# Side-chain replacements in a minibinder for a SUKH-4 family immunity protein

An isoleucine near the end of the target's chain offers a binder a hydrophobic knob on a loop. Elsewhere in the site lie a proline, another isoleucine and several glutamates. The target is a SUKH-4 family immunity protein from Streptomyces, and the binder is a helical miniprotein of 82 residues.

Target sequence: MSSAEDYEISFGLPAEFDDGYVWRRAVQESQGWKFPEGVEALIKIGNFPISAVVIDPATGIVYQYTDASMEAIPVHADVSSLAKTIGSFVAYVENYTRADDDEDVEYARRKREVDAIHDAIRLVDPLPFAHECSEWVEMSDNLEGGIYT

Starting binder: MSYEEIIEALIELLEEYMEEEVDEEDKEDFQTIYDAIKAALEDDNDEELIKLLIEIGRKFPKAIDIAIAIIQYVRQRRKRRR

Co-folded model of the target and the binder:
Amino acid sequence: MSSAEDYEISFGLPAEFDDGYVWRRAVQESQGWKFPEGVEALIKIGNFPISAVVIDPATGIVYQYTDASMEAIPVHADVSSLAKTIGSFVAYVENYTRADDDEDVEYARRKREVDAIHDAIRLVDPLPFAHECSEWVEMSDNLEGGIYT
Amino acid sequence: MSYEEIIEALIELLEEYMEEEVDEEDKEDFQTIYDAIKAALEDDNDEELIKLLIEIGRKFPKAIDIAIAIIQYVRQRRKRRR
Repeated sequence: MSSAEDYEISFGLPAEFDDGYVWRRAVQESQGWKFPEGVEALIKIGNFPISAVVIDPATGIVYQYTDASMEAIPVHADVSSLAKTIGSFVAYVENYTRADDDEDVEYARRKREVDAIHDAIRLVDPLPFAHECSEWVEMSDNLEGGIYT
Repeated sequence: MSYEEIIEALIELLEEYMEEEVDEEDKEDFQTIYDAIKAALEDDNDEELIKLLIEIGRKFPKAIDIAIAIIQYVRQRRKRRR
């Protein structure tokens, strides 16, 4: 896949979320990656905090990959699912307003609201929160804890 | 690198951030939370470690990416150990 085609695959994605630390769109091709057995090449389209976000061009499936685990974990059925998930969390963070001084109350509210986001995304894609090591799971835990708000 | 080596390197980067980027008037407050982070790491108290990393990211927003990275590696290390 050419550099122009790689750019076009990522074109509709937000450029970044939370100053690029939750999500950052890539502008360069994948190279030198170690891939799981049976996957010929993956195209880097962005970053999560500790993983590269890559797409299998043959299937459209989006994976996360990190050298620490040497494992490509499927996290989205396609880039549309990725875009919806980024957009859902961006909207939540941007519209969040603290309603109560009691942190236990705020934690419980954030948890309910994050659970609702999970439910909505699961309606269109079972992958984002399925694997325990998904960075969406970890970022959801952090959001419930209040780091992004 | 192992999860442990990456976490230690990021803790060192957090200290380097304090020395280079935190205003002098805030360094004592940062140091206090940082010392508690180091103590929680030594005690292998992941729950306390994560709470302190959230706190330091909230109070010092320019350190938030380092704090998030440490939290993510700590949580994934915990899951891999099971």

All structures and binding outcomes here are computational predictions, and none has been measured in a laboratory. Each variant is made from the best design so far, called the parent, and compared with it.

## I54T

What happens when I54, which rests against target I147 from the binder's third helix, becomes threonine?

The variant scores above the starting design and becomes the parent. T54 still touches I147. Threonine keeps a branched shape and a methyl group, so a smaller, more polar residue may suit this spot, though the contacts alone do not explain the gain.

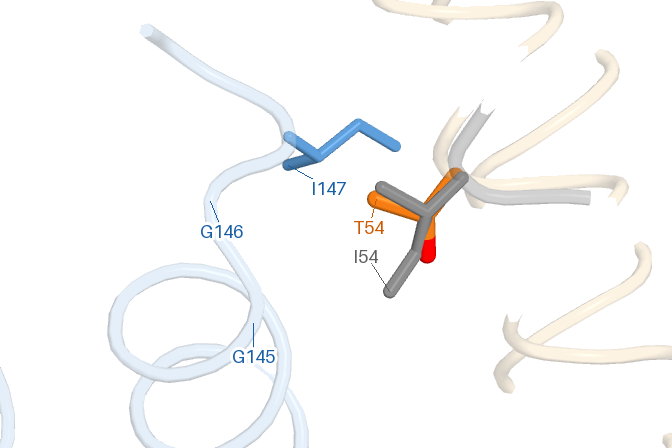
I54T beside target G145, G146 and I147, with the old side chain gray, the new one orange and the target's residues blue. Each close-up shows one of several predicted models, with close polar atoms joined by dashes; only those that persist from model to model count as bonds in the text.

## Y3L

Y3, in the binder's first helix, leans on target A68. Can leucine take its place?

This replacement ranks far lower, and the binder can no longer be placed reliably on the target. Leucine may lack the reach or the flat face of the aromatic ring.

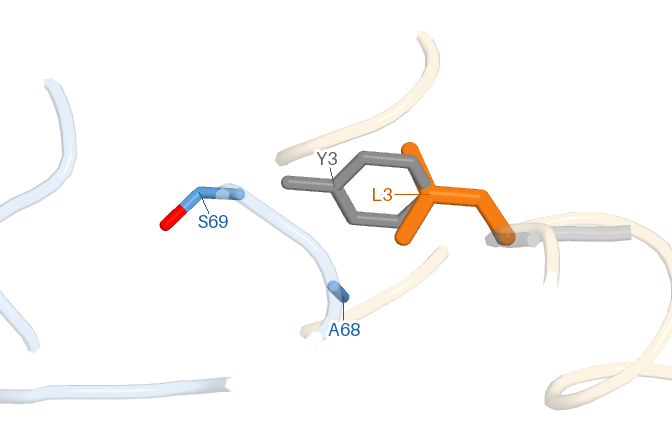
Y3L, overlaid on the parent's pose, near target A68 and S69.

## R58W

Binder R58 touches target G146 and I147 and hydrogen-bonds to the G146 backbone, but it sits near the like charge of target R98. How does tryptophan fare there?

It is strongly disfavored by the calculation, which finds no dependable complex. Arginine's flexible reach and backbone hydrogen bond probably outweigh any charge repulsion.

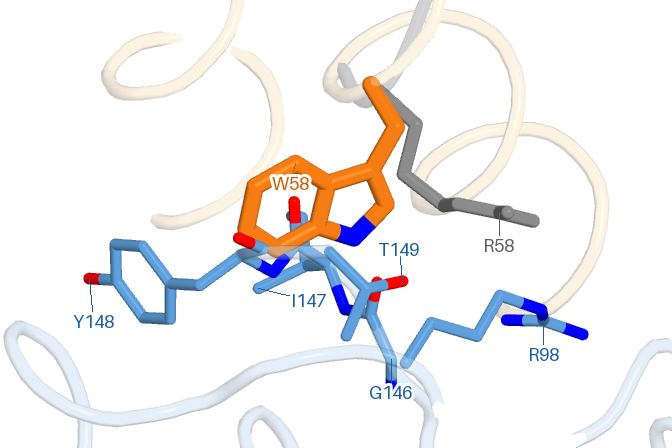
R58W, overlaid on the parent's pose, with target R98, G146 and I147.

## Q76M + R80Y

On the binder's fourth helix, Q76 hydrogen-bonds to target E138 and the C133 backbone, while R80 forms a salt bridge with target E71. What if they become methionine and tyrosine?

The variant ranks about level with the parent, which stays. M76 lies against target I50 and C133, and Y80 touches S69 and C133 and hydrogen-bonds to E71. Binder D65 gains contact with target G12, while binder R75 loses some of its hold. New packing may offset the lost polar bonds.

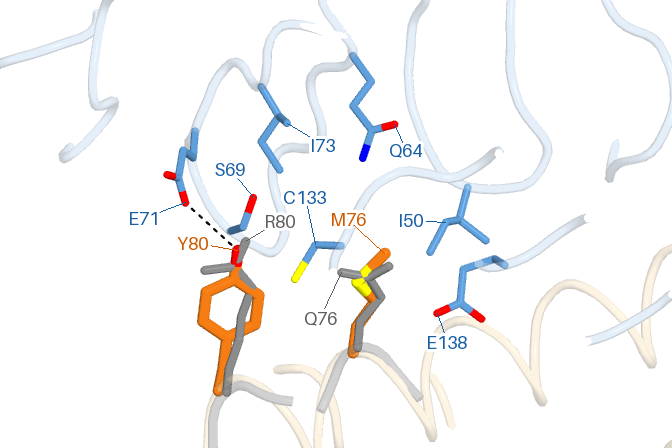
Q76M + R80Y among target I50, S69, E71, C133 and E138.

## A9M + A69V

Binder A9 has no lasting contact with the target, and A69 only grazes target I50. What do methionine and valine do in their places?

Together they are computed to be favorable, and both carry forward. The binder shifts, with V69 settling against target P49 and I50, while M9 makes no steady contact. Valine plausibly fills a hydrophobic gap, but neither replacement is tested alone.

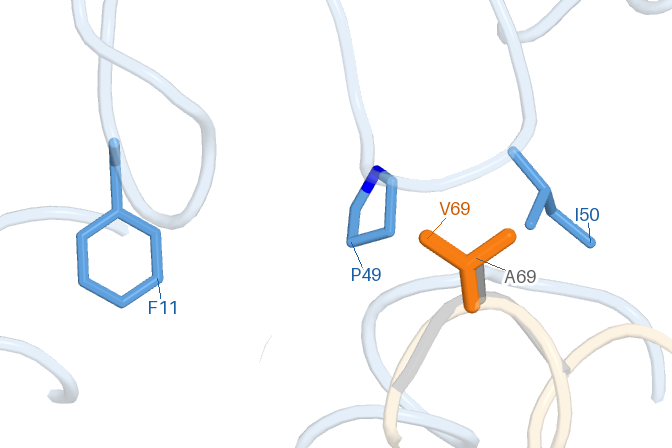
A69V beside target F11, P49 and I50.

## A67R + K79L

Binder A67 brushes target I147. Binder K79 lies along target E132 and C133, bonds to the E132 backbone and pairs with E138. How do arginine at 67 and leucine at 79 compare?

The pair scores far below the parent and yields no trustworthy pose. Leucine cannot pair with an acidic surface, and arginine may crowd I147. Either could be responsible.

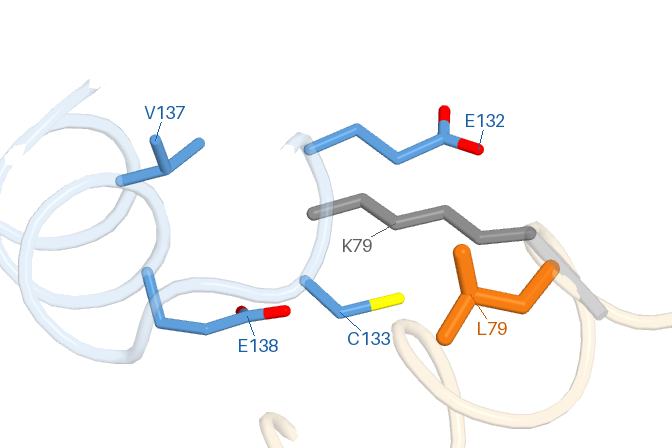
K79L, overlaid on the parent's pose, with target E132, C133 and E138.

## R75M + Q76K

Binder R75 forms a salt bridge with target E138 and a hydrogen bond with N142, while its neighbor Q76 bonds to E138 and the C133 backbone. What if methionine and lysine move the positive charge along by one position?

This variant is expected to be a much weaker binder, and its placement is uncertain. The polar network probably depends on the position of each group as well as on net charge.

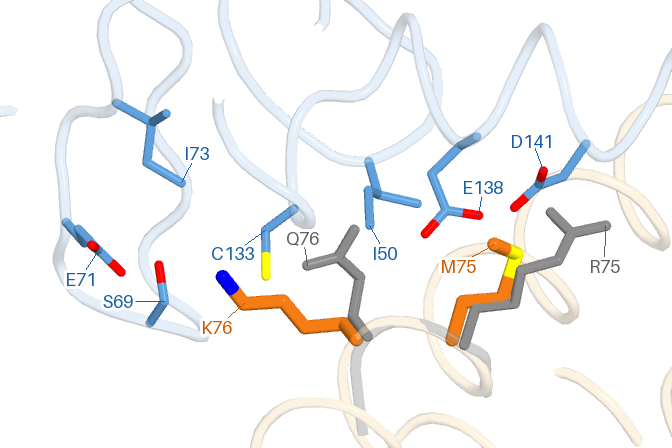
R75M + Q76K, overlaid on the parent's pose, near target I50, C133, E138 and D141.

## I71E + Q72M

Binder I71 lightly touches target N142 and I147. Binder Q72 meets target P49, I50 and E138 and hydrogen-bonds to E135 and N142. What comes of glutamate at 71 and methionine at 72?

The calculation strongly disfavors them and gives no reliable pose. Methionine gives up glutamine's hydrogen bonds, and glutamate brings negative charge toward an acidic helix, so both are plausible causes.

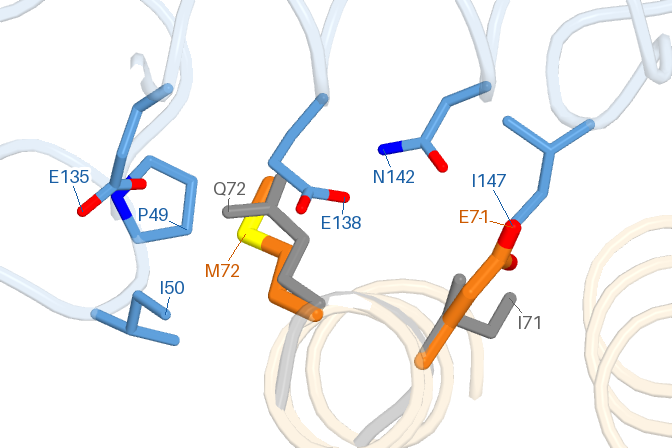
I71E + Q72M, overlaid on the parent's pose, with target E135, E138, N142 and I147.

## T54S

Binder T54 sits against target I147. Does trimming it to serine matter?

The variant ranks far lower. S54 hardly reaches I147, and binder R58 loses its packing and hydrogen bond with target G146. Threonine's methyl group appears to help seat this helix against the loop.

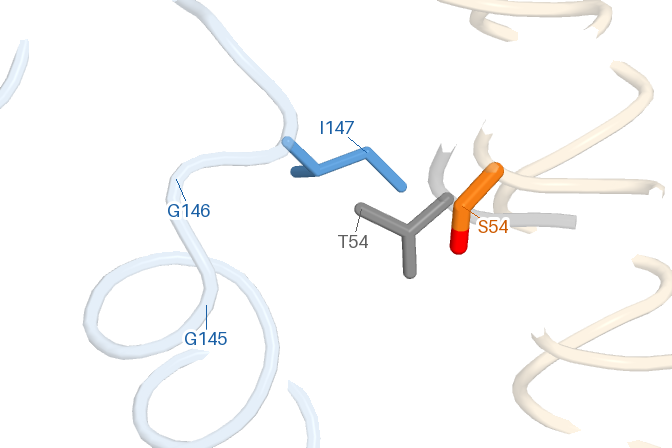
T54S next to target G145, G146 and I147.

## Y73L

How does leucine serve in place of binder Y73, which lies against target I50?

It scores below the parent. L73 still touches I50, so the difference may lie in the broader surface that an aromatic ring offers.

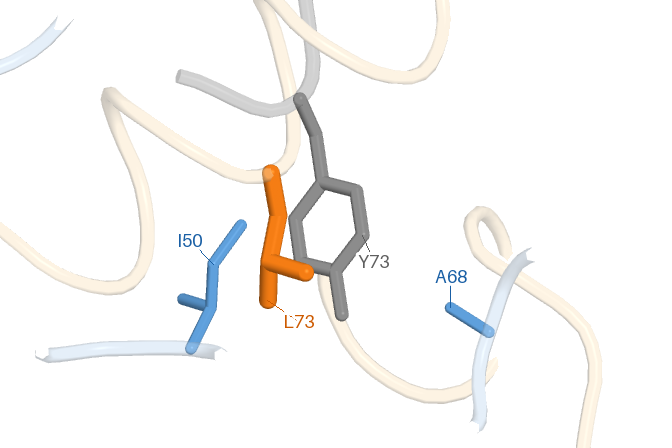
Y73L with target I50 and A68.

## Y3R

What if binder Y3, still resting on target A68, becomes arginine?

The replacement is computed to be highly unfavorable. R3 finds no steady partner, the binder shifts, and its K79 and R82 lose contacts with target E132. Together with Y3L, this suggests that the tyrosine helps set the binder's orientation.

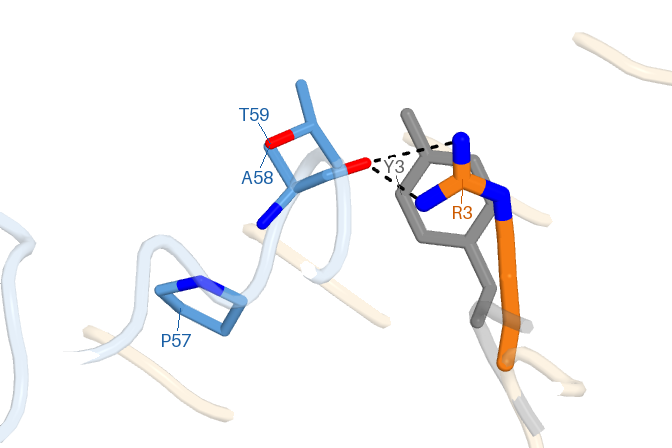
Y3R near target P57, A58 and T59, with the parent overlaid on the variant's pose.

## I64L + R82P

Binder I64 touches target I147 and Y148, and the binder's terminal R82 pairs with target E132. What is the effect of leucine and proline at these positions?

The ranking hardly moves, and the parent is kept. L64 retains both contacts and adds target Y7, while P82 has no lasting partner. The terminal salt bridge seems dispensable, unless leucine compensates for its loss.

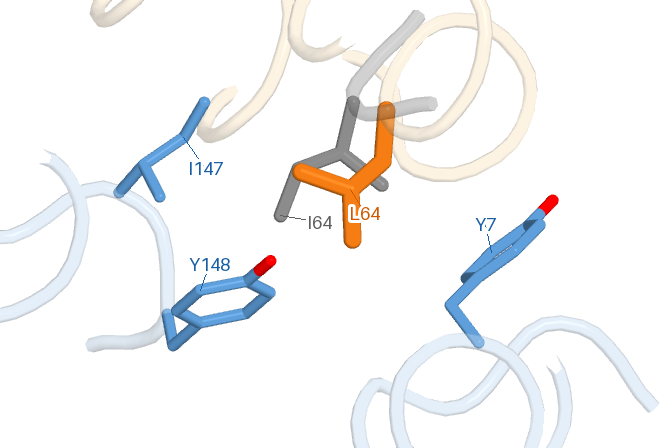
I64L among target Y7, I147 and Y148.

## Q72Y + R80L

Binder Q72 hydrogen-bonds to target E135 and N142, and binder R80 pairs with target E71. Can tyrosine and leucine stand in?

The result is expected to be a weaker binder. Y72 touches target I50 and E138 without those hydrogen bonds, and L80 makes no steady contact. The pose shifts, parting binder Y3 from target A68 and binder R58 from G146. The bulkier ring, the lost polar bonds or both may be the cause.

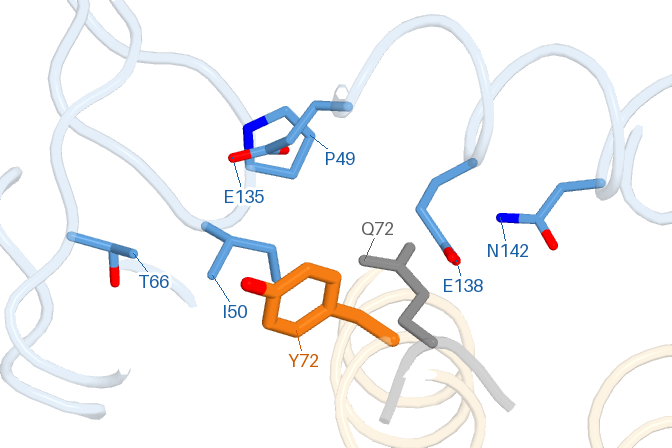
Q72Y with target I50, E135, E138 and N142.

## I68Y

Binder I68 nestles among target P49, I147 and Y148. What does a tyrosine do here?

It ranks lower than the parent. Y68 keeps those partners and also reaches target F11, M139 and N142, but binder V69 leaves P49 and binder R58 rearranges its contacts. The ring may gain its extra surface by displacing its neighbors.

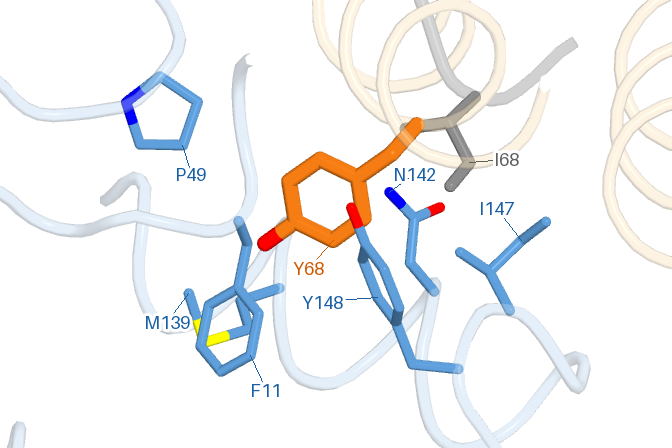
I68Y among target F11, P49, M139, N142, I147 and Y148.

## Y73D

Binder Y73 covers part of target I50. How does aspartate compare?

It scores far below tyrosine, with no credible pose. A short, charged side chain is probably a poor partner for I50, which fits the milder penalty for hydrophobic leucine.

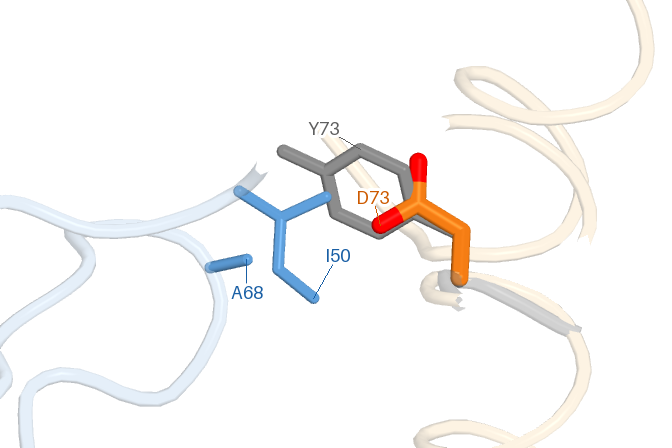
Y73D, overlaid on the parent's pose, beside target I50 and A68.

## I64Y + R80E

Binder I64 contacts target I147 and Y148, and binder R80 bridges to target E71. What follows when they become tyrosine and glutamate?

The combination is strongly disfavored by the calculation. Y64 holds only I147, E80 has no steady partner, and binder R75 loses its salt bridge with target E138. Repulsion from E71 and an awkward fit for the ring are both possible reasons.

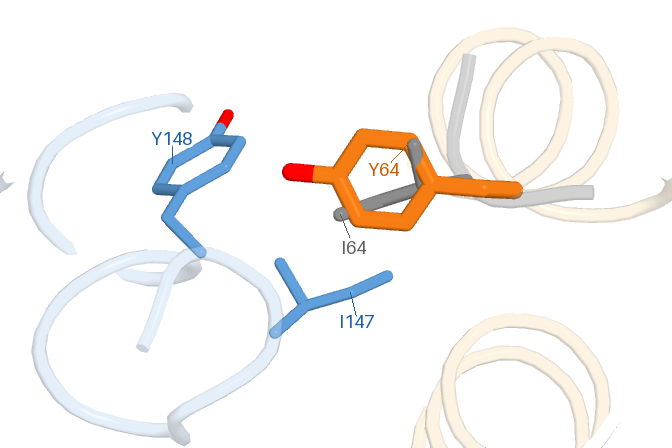
I64Y next to target I147 and Y148.

## I68V

What if binder I68, in contact with target P49, I147 and Y148, is shortened to valine?

The variant scores about the same, so the parent stays. V68 keeps P49 and I147 but no longer reaches Y148. This position seems to accept a slightly smaller branched residue more readily than a large ring.

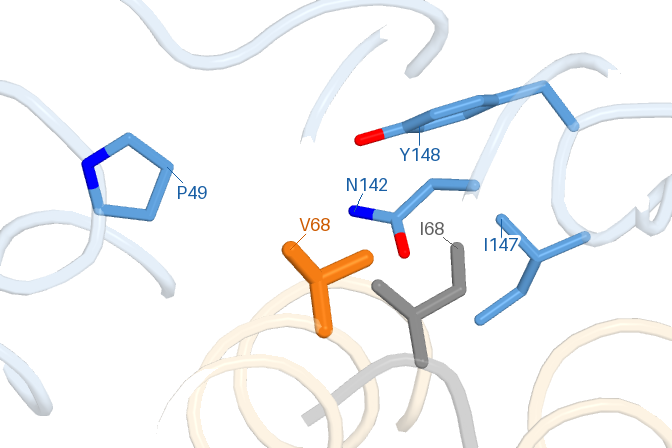
I68V with target P49, I147 and Y148.

## I68F + Y73E

Binder I68 meets target P49, I147 and Y148, while binder Y73 meets target I50. How do phenylalanine and glutamate fare in their places?

They rank far lower, and no reliable complex emerges. The single replacements I68Y and Y73D suggest that both a ring at 68 and an acid at 73 could contribute.

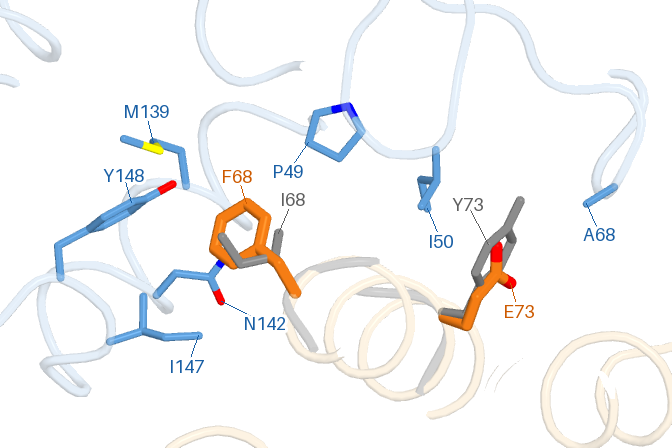
I68F + Y73E, overlaid on the parent's pose, among target P49, I50, I147 and Y148.

## L13E

L13, in the binder's first helix, has no steady contact with the target. Does glutamate there change anything?

The variant scores above the parent and replaces it. E13 also makes no lasting contact, so the interface does not explain the gain. An effect on the binder's own surface or fold is possible.

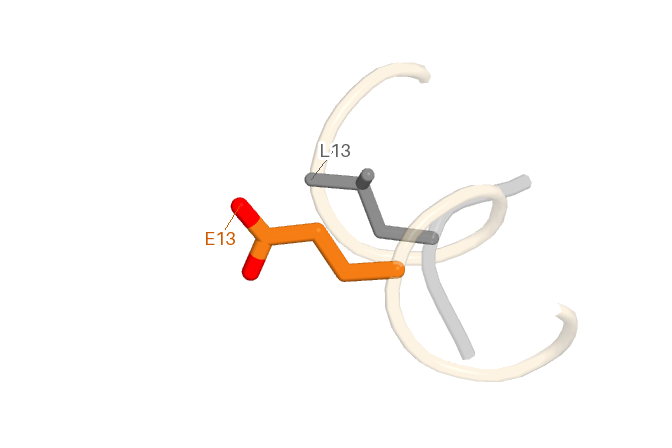
L13E, with no target residue close enough to be drawn.

## The resulting design

The best design carries A9M + L13E + I54T + A69V. It ranks far higher than the start, and its interface is predicted with confidence.

Final binder: MSYEEIIEMLIEELEEYMEEEVDEEDKEDFQTIYDAIKAALEDDNDEELIKLLTEIGRKFPKAIDIAIVIIQYVRQRRKRRR

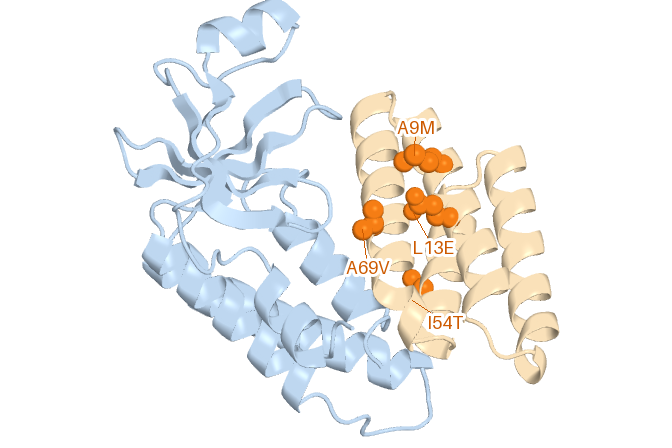
The whole final complex, with the target pale blue, the binder pale orange and the side chains that differ from the start as orange spheres.

## What does this target want from a binder?

The predictions favor compact side chains against the target's hydrophobic loops. Around target P49, I50, I147 and Y148, these are threonine at binder position 54, isoleucine or perhaps leucine at 64, isoleucine or valine at 68, and probably valine at 69. Tyrosines are preferred at 3 and 73, against target A68 and I50.

Around this patch, the calculations favor well-placed polar groups. Binder R58 holds the backbone of target G146, while binder Q72, R75, Q76 and K79 engage the acidic stretch from target E132 to N142, although those four are changed only in paired replacements. The salt bridges of binder R80 and R82 look more negotiable.

The predictions argue against large rings at 58 and 68, serine at 54, an acid facing target I50, and combinations that strip the polar groups from 72, 75 or 79. Extra contacts at one position are not necessarily favored when they unsettle those nearby.